Recognition of a DUF1499 protein by a helical minibinder

A phenylalanine in one of the target's strands sits among loops bearing leucines, arginines and a second phenylalanine, in a site that mixes greasy surface, positive charge and accessible backbone. The target is a DUF1499 domain-containing protein from a Bdellovibrionales bacterium, and the binder is a 64-residue design with two helices.

Target sequence: MGLYPPLINDITTDYQNPPAFLFHAKEEPKRTWTYPQEQAKDQKKNYPEVQPLEGPSDMSADQVFVVVLEVAREQKDWKILFTDKDNRRIEGSAVTALLRFRDDFAIEVRTFAEGDIPAKTQVHMRSKSRLGRSDFGANSKRIVSFFAQVKKRFSQGN

Starting binder: VSEEFFIELFQLADAAAQIARDRQALENGVSENSPDYVSEEELQELEEQFNGGARRLLEYARRQ

Predicted complex (target, then binder):
Amino acid sequence: MGLYPPLINDITTDYQNPPAFLFHAKEEPKRTWTYPQEQAKDQKKNYPEVQPLEGPSDMSADQVFVVVLEVAREQKDWKILFTDKDNRRIEGSAVTALLRFRDDFAIEVRTFAEGDIPAKTQVHMRSKSRLGRSDFGANSKRIVSFFAQVKKRFSQGN
Amino acid sequence: VSEEFFIELFQLADAAAQIARDRQALENGVSENSPDYVSEEELQELEEQFNGGARRLLEYARRQ
């Protein structure tokens, strides 16, 4: 056990444009769904391994999204609550191993251009606890572990 | 006992502290506009999750 659990429990691959909980916010409008920008420095310091996942250069964003959705559906203890194929977004919930505390996640497959270079694809994810001040690394581990599984699936020919 | 058991034990303790603070704030009339505000409905859901988690951790410990 680490001796300094940072008191953060909302982890994102993109601090400037965090994946949004649009479906969650419609279903539970009284909960706070905004990313706590004041905590970004603590996240960067304590969980630097949380990074967007690069899509393969030979796959379109839609092809990447299909793989991401397939892997997401295979995760034990996840519930896919919302899928938007046009915007390549997934929202869902997950539970922890023993306590079964609910966490919420949002996944986005994004494209961006770099001048004359063909558009590149990134997978972004945000994972957030409902209960607790610290997640003791649970949300960051969820993102990193999920991305590792997606990346492995890319190398297996989809 | 495994490292995961102790991690989840600490998560449970942290959750208890949060719930106690949120319950006290609500009973003391914290403003709905405060970032510390948790509605009665949400707090009851968090308390239910906590009680369920505590029960599951105890059941797990009894089978070890």
């Amino acid at each position: 056990m680490g001796l300094y659990p940072p008191l953060i429990n909302d982890i994102t691959t993109d601090y400037q444009n965090p994946p949004a909980f649009l479906f969650h916010a419609k279903e539970e409008p009284k909960r706070t769904w905004t990313y706590p920008q004041e905590q970004a420095k603590d996240q960067k310091k304590n969980y630097p391994e949380v990074q967007p996942l690069e899509g393969p250069s030979d796959m379109s964003a839609d092809q990447v999204f299909v793989v991401v959705l397939e892997v997401a559906r295979e995760q034990k203890d996840w519930k896919i609550l919302f899928t938007d194929k046009d915007n390549r977004r997934i929202e869902g919930s997950a539970v922890t191993a023993l306590l079964r505390f609910r966490d919420d996640f949002a996944i986005e497959v994004r494209t961006f251009a770099e001048g004359d270079i063909p558009a590149k694809t990134q997978v972004h994810m945000r994972s957030k606890s409902r209960l607790g001040r610290s997640d003791f690394g649970a949300n960051s581990k969820r993102i990193v572990s999920f991305f590792a599984q997606v990346k492995k699936r890319f190398s297996q020919g989809n | 006992v495994s490292e995961e058991f102790f991690i989840e034990l600490f998560q449970l303790a942290d959750a208890a502290a949060q719930i106690a603070r949120d319950r006290q704030a609500l009973e003391n009339g914290v403003s709905e506009n405060s970032p510390d505000y948790v509605s009665e409905e949400e707090l009851q859901e968090l308390e239910e999750q906590f009680n369920g988690g505590a029960r599951r951790l105890l059941e797990y410990a009894r089978r070890q």

All structures and binding effects described here are computed, and only experiment could confirm them.

The strand phenylalanine is target F101. The binder's first helix runs past it, from target L98 and L99 to the loop spanning L131 to F136, while the second reaches from target R31 back to L98. Each variant is compared with its parent, the best design up to that point. Replacements always refer to the binder.

1. In this binder, E42D, E45W and L46Y together leave predicted binding about the same. Both second-helix glutamates give up salt bridges to target R31, while Y46 gains a hydrogen bond to it and stays against target L131. The bridges appear dispensable, or else the tyrosine compensates. The starting design remains the parent.

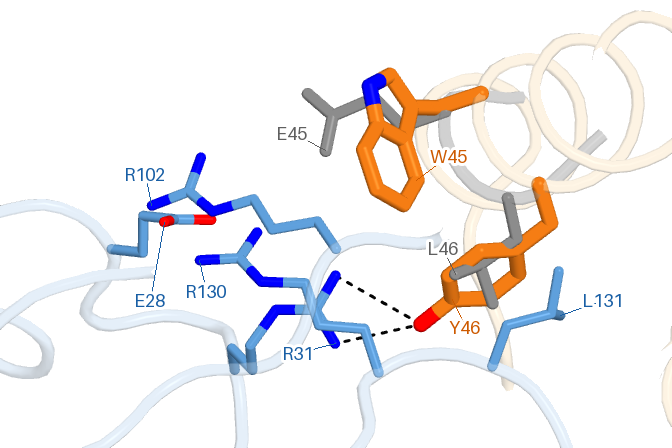
L46Y and E45W near target R31, R130 and L131, with old side chains gray, new ones orange and target residues blue. These views use one predicted model apiece and draw its polar contacts as dashes; the text goes by what most predictions agree on, which may be fewer bonds.

2. If the binder is given F10H, Q49R and F50M, it will likely bind far worse. In the parent, F10 rests on target F136, Q49 hydrogen-bonds to the backbone of target R102, and F50 grazes target F101 and L131. The variant has no reliable bound model, but a more polar ring at 10 and added positive charge beside an arginine are plausible liabilities.

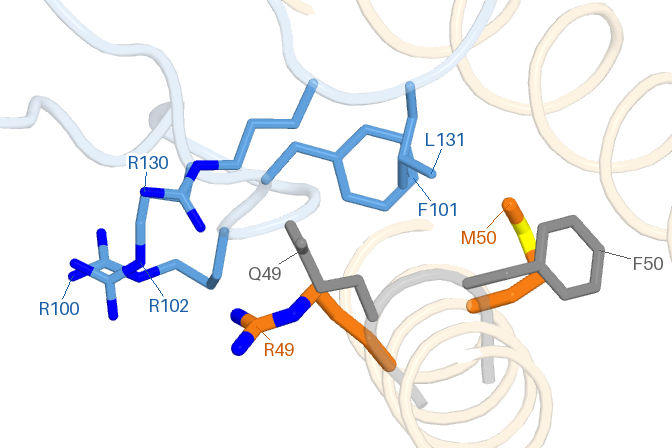
Q49R and F50M near target F101, R102 and L131.

3. It seems from the models that the D14H, L46E and R56W variant binds less strongly than the parent. First-helix D14 pairs with target R133 and hydrogen-bonds to the backbone of R133 and S134, whereas histidine only leans on target F136. W56 trades a backbone hydrogen bond to target L99 for packing, and E46 stays on target L131. The lost polar contacts probably outweigh the new nonpolar ones.

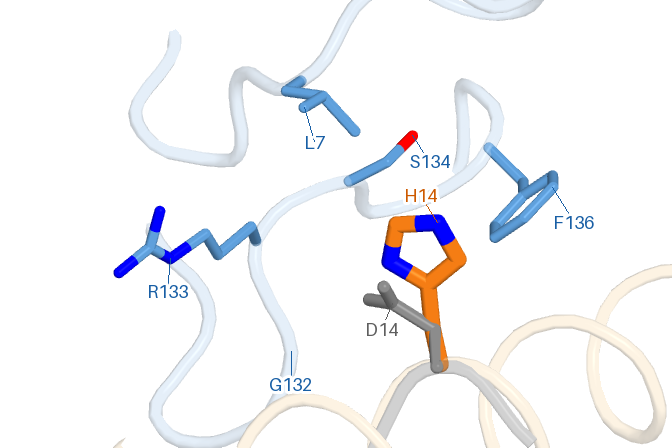
D14H beside target R133, S134 and F136.

4. Predicted affinity following A15V, E42M and R56N, with the parent as reference, increases. N56 keeps arginine's hydrogen bond to the target L99 backbone and its contact with target R100, so it may do the same work without like-charge repulsion. V15 puts a larger nonpolar group on target L131, although contact with F101 lapses, and M42 gives up the salt bridge to target R31. No single replacement can be credited, and all three pass into the new parent.

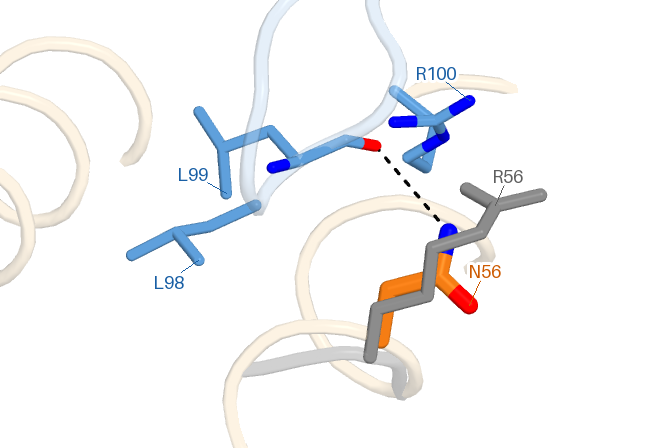
R56N beside target L98, L99 and R100.

5. Should G53A and L58I be made, recognition of the target is predicted to deteriorate sharply. Second-helix G53 only skims target L99 and F101. Alanine presses on both, and binder N56 loses its hold on target L99 and R100. Position 58 has no lasting target contact in either form, which suggests that the added methyl at 53 obstructs the helix's close approach.

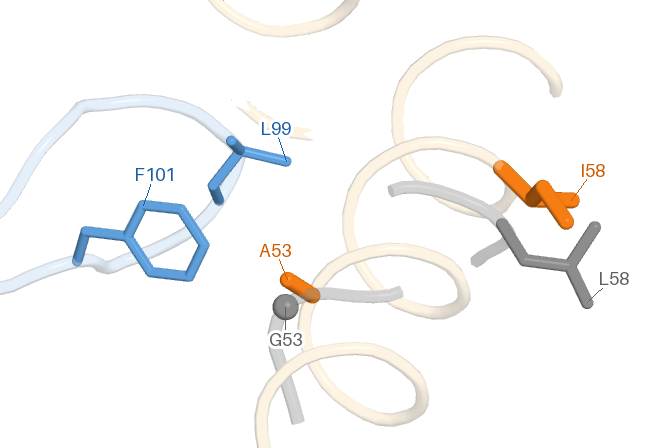
G53A and L58I, with target L99 and F101.

6. In this binder, F5M, L12M and G53A greatly reduce predicted binding. M5 retains phenylalanine's contact with target L98, and M12 reaches target F101 as well as L99. A53 again meets F101. A second large loss with this alanine strengthens the suspicion of crowding, although the methionines may contribute.

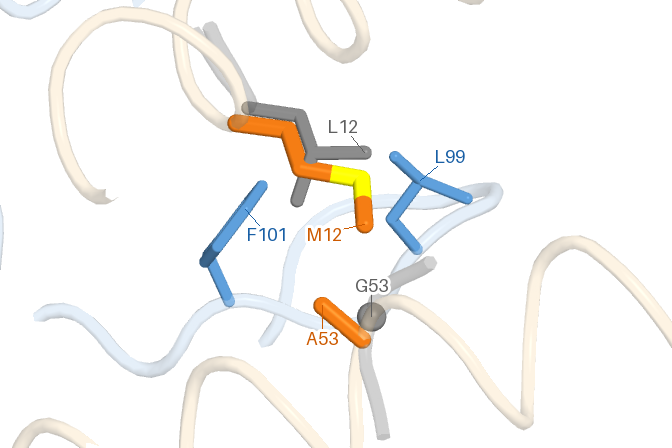
L12M and G53A against target L99 and F101.

7. If the binder is given E4S, I7V and R21A, it will likely bind about as before. S4 settles against target L98, which glutamate only brushed, and V7 is as marginal to target F136 as isoleucine was. A21 removes both a contact and a like-charge encounter with target R133, effects that may cancel. The parent is kept.

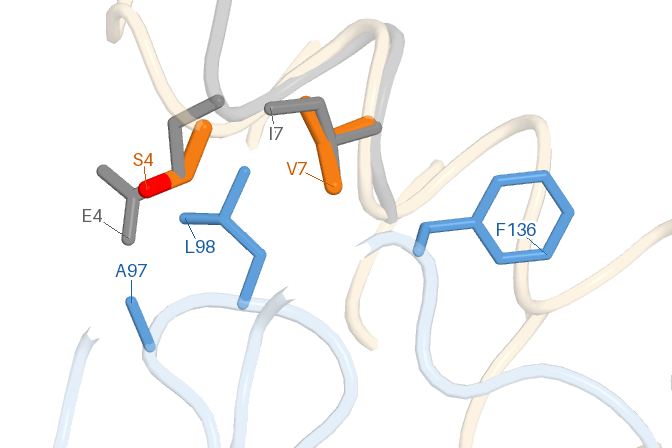
E4S and I7V near target A97, L98 and F136.

8. It seems that the E4F, E8N and Q11K variant binds more strongly than the parent in the models. F4 lays a ring on target L98. N8 stays against target L98 and L99 but gives up glutamate's backbone hydrogen bonds. Where Q11 touched target F136 and bonded to the D135 backbone, K11 spans L99, F101 and F136 and bonds to the backbone of L131 and S134. Lysine plausibly suits this spot because its long hydrocarbon stem covers nonpolar surface while its amine reaches carbonyl oxygens. All three are carried forward, their separate shares unknown.

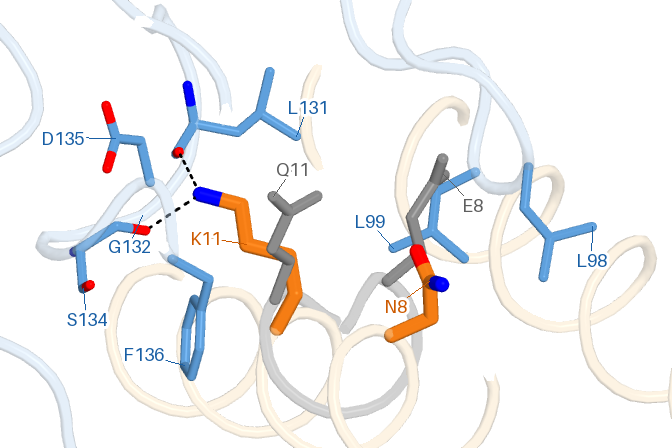
Q11K and E8N among target L98, L99, L131, S134 and F136.

9. Predicted affinity following L12F, N56D and Y60K falls far below the parent's. The original residues gather around the target's leucine pair: L12 on L99, Y60 on L98, and N56 now bonded to the L98 backbone. No credible complex emerges for the variant. Aspartate lacks asparagine's side-chain hydrogen-bond donor, lysine removes an aromatic face, and phenylalanine may be too bulky.

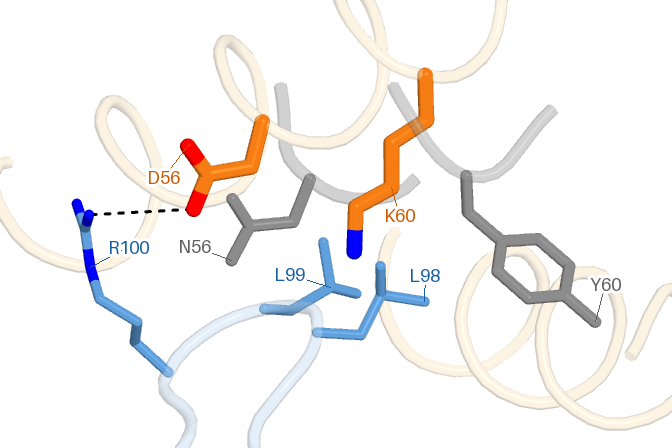
N56D and Y60K near target L98, L99 and R100.

10. Should K11Y, M42Q and L57M be made, modelled recognition will deteriorate severely. Binder M42 lies on target R31 and L57 only grazes the leucine pair, whereas K11 is deeply engaged. The variant's placement is too uncertain to interpret, but a rigid tyrosine seems unlikely to reproduce lysine's path to the loop backbone.

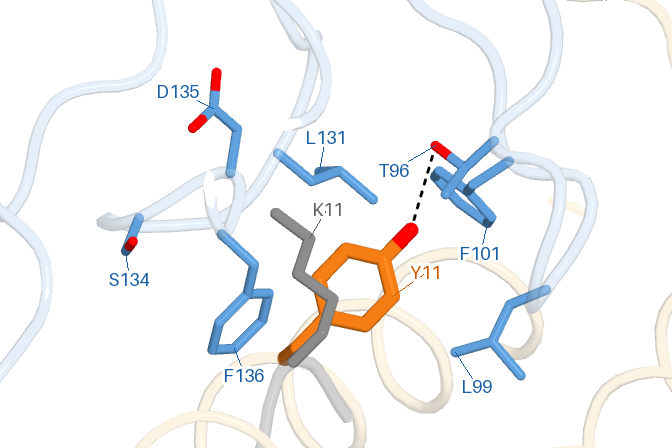
K11Y among target L99, F101, L131, S134 and F136.

11. In this binder, N8D, Q18L and N56D are predicted to reduce binding greatly, and they leave no dependable bound model. The parent's N8 lies on target L98 and L99, while Q18 and N56 hydrogen-bond to the backbone of target G132 and L98, respectively. Removing three amides may leave backbone groups without partners and put short carboxylates against leucines.

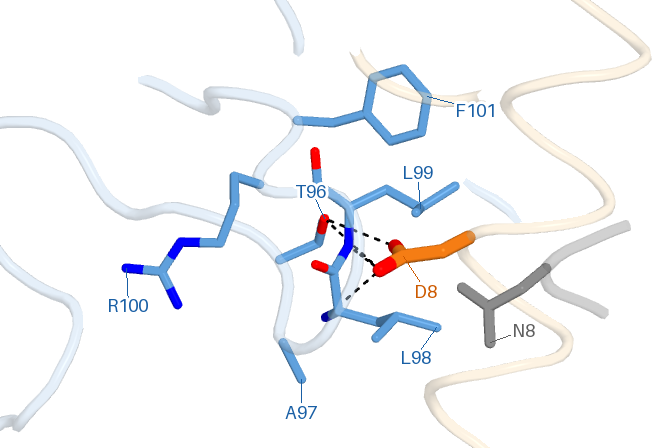
N8D near target A97, L98 and L99.

12. If the binder is given R21Q, M42F and L46F, it will likely bind much as the parent does. Q21 turns a like-charge encounter with target R133 into a hydrogen bond, F42 covers target K30 as well as R31, and F46 takes over leucine's contact with target L131. These attractive contacts do not explain the lack of gain, and none is retained.

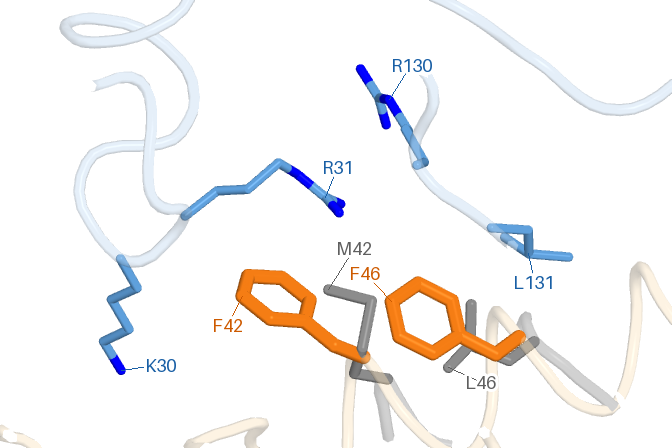
L46F and M42F near target K30, R31 and L131.

13. It seems that the F10D, K11L and D14E variant binds far less strongly than the parent, with no convincing complex predicted. All three first-helix positions normally touch target F136. Aspartate removes the ring at 10, leucine cannot make lysine's hydrogen bonds, and glutamate may overshoot the target R133 and S134 backbone. Any of these could be responsible.

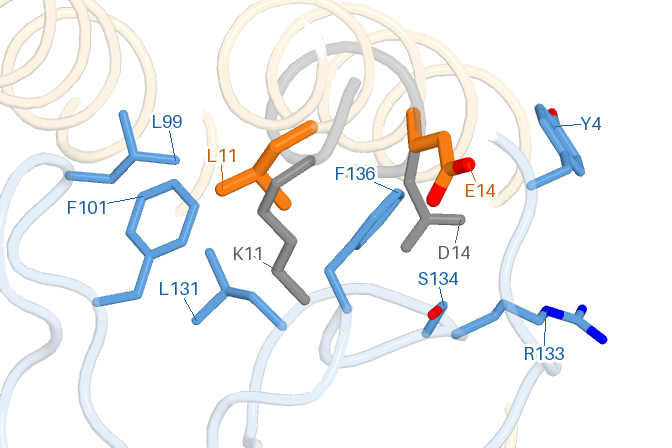
K11L and D14E, with the variant laid onto the earlier design's pose, near target F101, R133, S134 and F136.

14. Predicted affinity following N8Q, D14Q and L57A decreases steeply. Q8 preserves the contacts with target L98 and L99, and A57 shrinks an already faint contact there. Q14, however, only brushes the loop, losing both backbone hydrogen bonds to target R133 and S134. With the histidine and glutamate results, this suggests that position 14 needs aspartate's short reach as well as its charge.

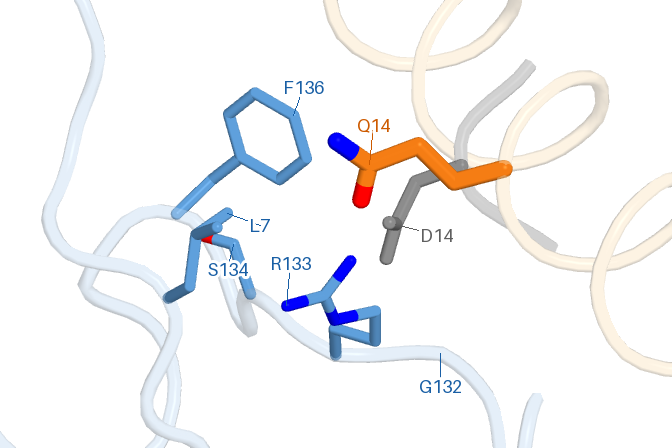
D14Q beside target G132, R133, S134 and F136.

15. Should Q24E and L46A be made, recognition is expected to improve. Position 24 has no persistent target contact before or after, and A46 largely withdraws from target L131. The contacts offer no clear explanation, though added negative charge near an arginine-rich site or alanine's helix preference could help. Both replacements enter the parent.

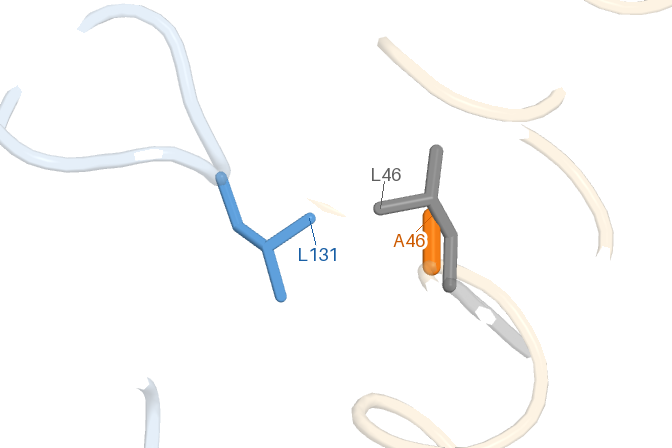
L46A beside target L131.

16. In this binder, E32D, E45H and G53E cause a large drop in predicted binding. The shorter D32, in the binder's loop, no longer brushes target K30, and H45 loses the salt bridge to target R31. E53 pushes against target L99, R100 and F101 and bonds to the R100 backbone, while binder Q49 loses its bond to target R102. As with alanine, a side chain at 53 seems to gain contacts at a neighbor's expense.

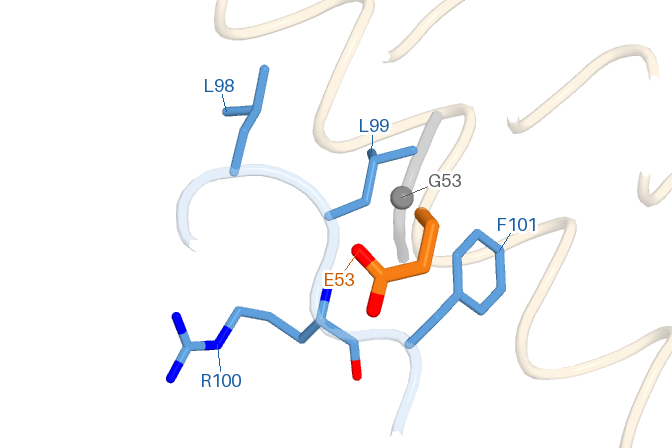
G53E against target L99, R100 and F101.

17. If the binder is given K11N, L12I and L57F, it will likely bind much worse. All three parent residues meet target L99, L57 only lightly, and the variant finds no trustworthy placement. Asparagine is probably too short to follow lysine to the loop backbone, while the branching of I12 and the bulk of F57 may spoil the fit.

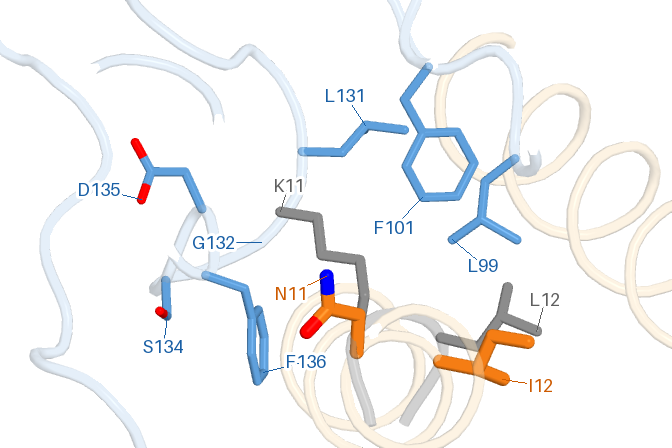
K11N and L12I, with the variant laid onto the earlier design's pose, near target L99, F101, L131 and F136.

18. It seems from the prediction that the S2D, A13I and N33T variant binds more strongly than the parent. Positions 2 and 33 lie in loops and 13 in the first helix, and none makes lasting target contact in either form. The interface does not account for the gain, which may come from the binder's own fold. All three are kept.

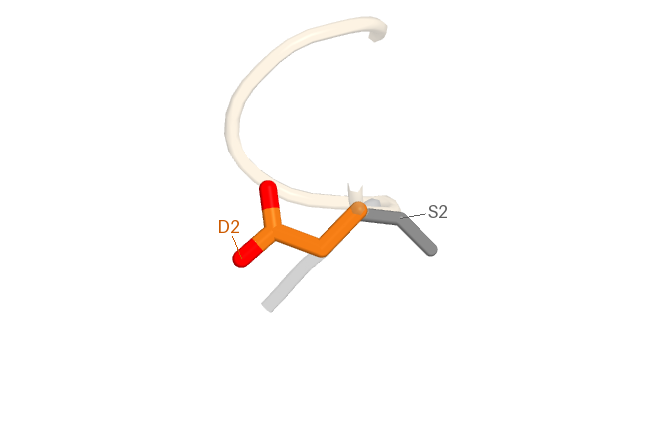
S2D, with no target residue close enough to be drawn.

19. Predicted affinity following V15R, R21W and Q49W decreases greatly. R15 retains valine's contacts with target F101 and L131 and adds a backbone hydrogen bond, but brings charge into a greasy patch. W21 scarcely reaches target R133. W49 leaves F101 and L131 for target V95, R100 and R102, forfeiting glutamine's bond to the R102 backbone. The larger side chains probably disturb a close fit.

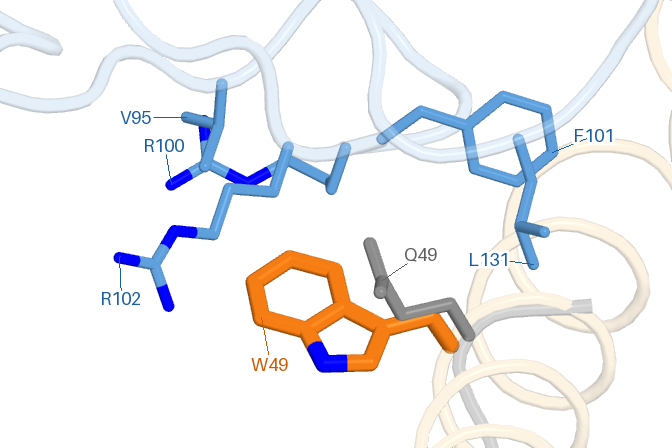
Q49W among target V95, R100, F101, R102 and L131.

The best design overall is variant 18, which accumulates the replacements of variants 4, 8, 15 and 18. It is predicted to bind far better than the start, and its interface is modelled with confidence.

Final binder: VDEFFFINLFKLIDVAAQIARDREALENGVSETSPDYVSEEMLQEAEEQFNGGARNLLEYARRQ

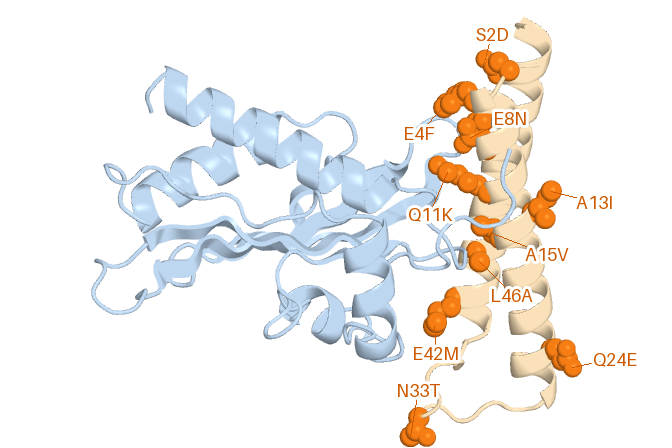
The whole final complex, with the target pale blue, the binder pale orange and side chains that differ from the start as orange spheres.

The predictions favor a binder that covers the target's nonpolar patches and hydrogen-bonds to the backbone beside them, although every preference is inferred from grouped replacements. Target L98 and L99 are covered by binder F4, N8, L12 and Y60, and target F136 by I7 and F10. A small nonpolar residue such as V15 suits target F101 and L131. Position 11 favors a long, flexible lysine, which packs on target L99 and F136 in the final model, though its earlier hydrogen bonds are not seen there. The backbone partners are a short aspartate at 14 for target R133 and S134, glutamine at 49 for R102, and asparagine at 56 for L98.

Binder positions 21, 42 and 46 accept varied side chains, and salt bridges to target R31 appear optional. The models argue against any side chain at 53, aspartate at 56, charge or bulk at 15 and 49, and departures from F10, K11, L12, D14 or L57. On this target they favor a close fit with backbone hydrogen bonds over extra contact from larger residues.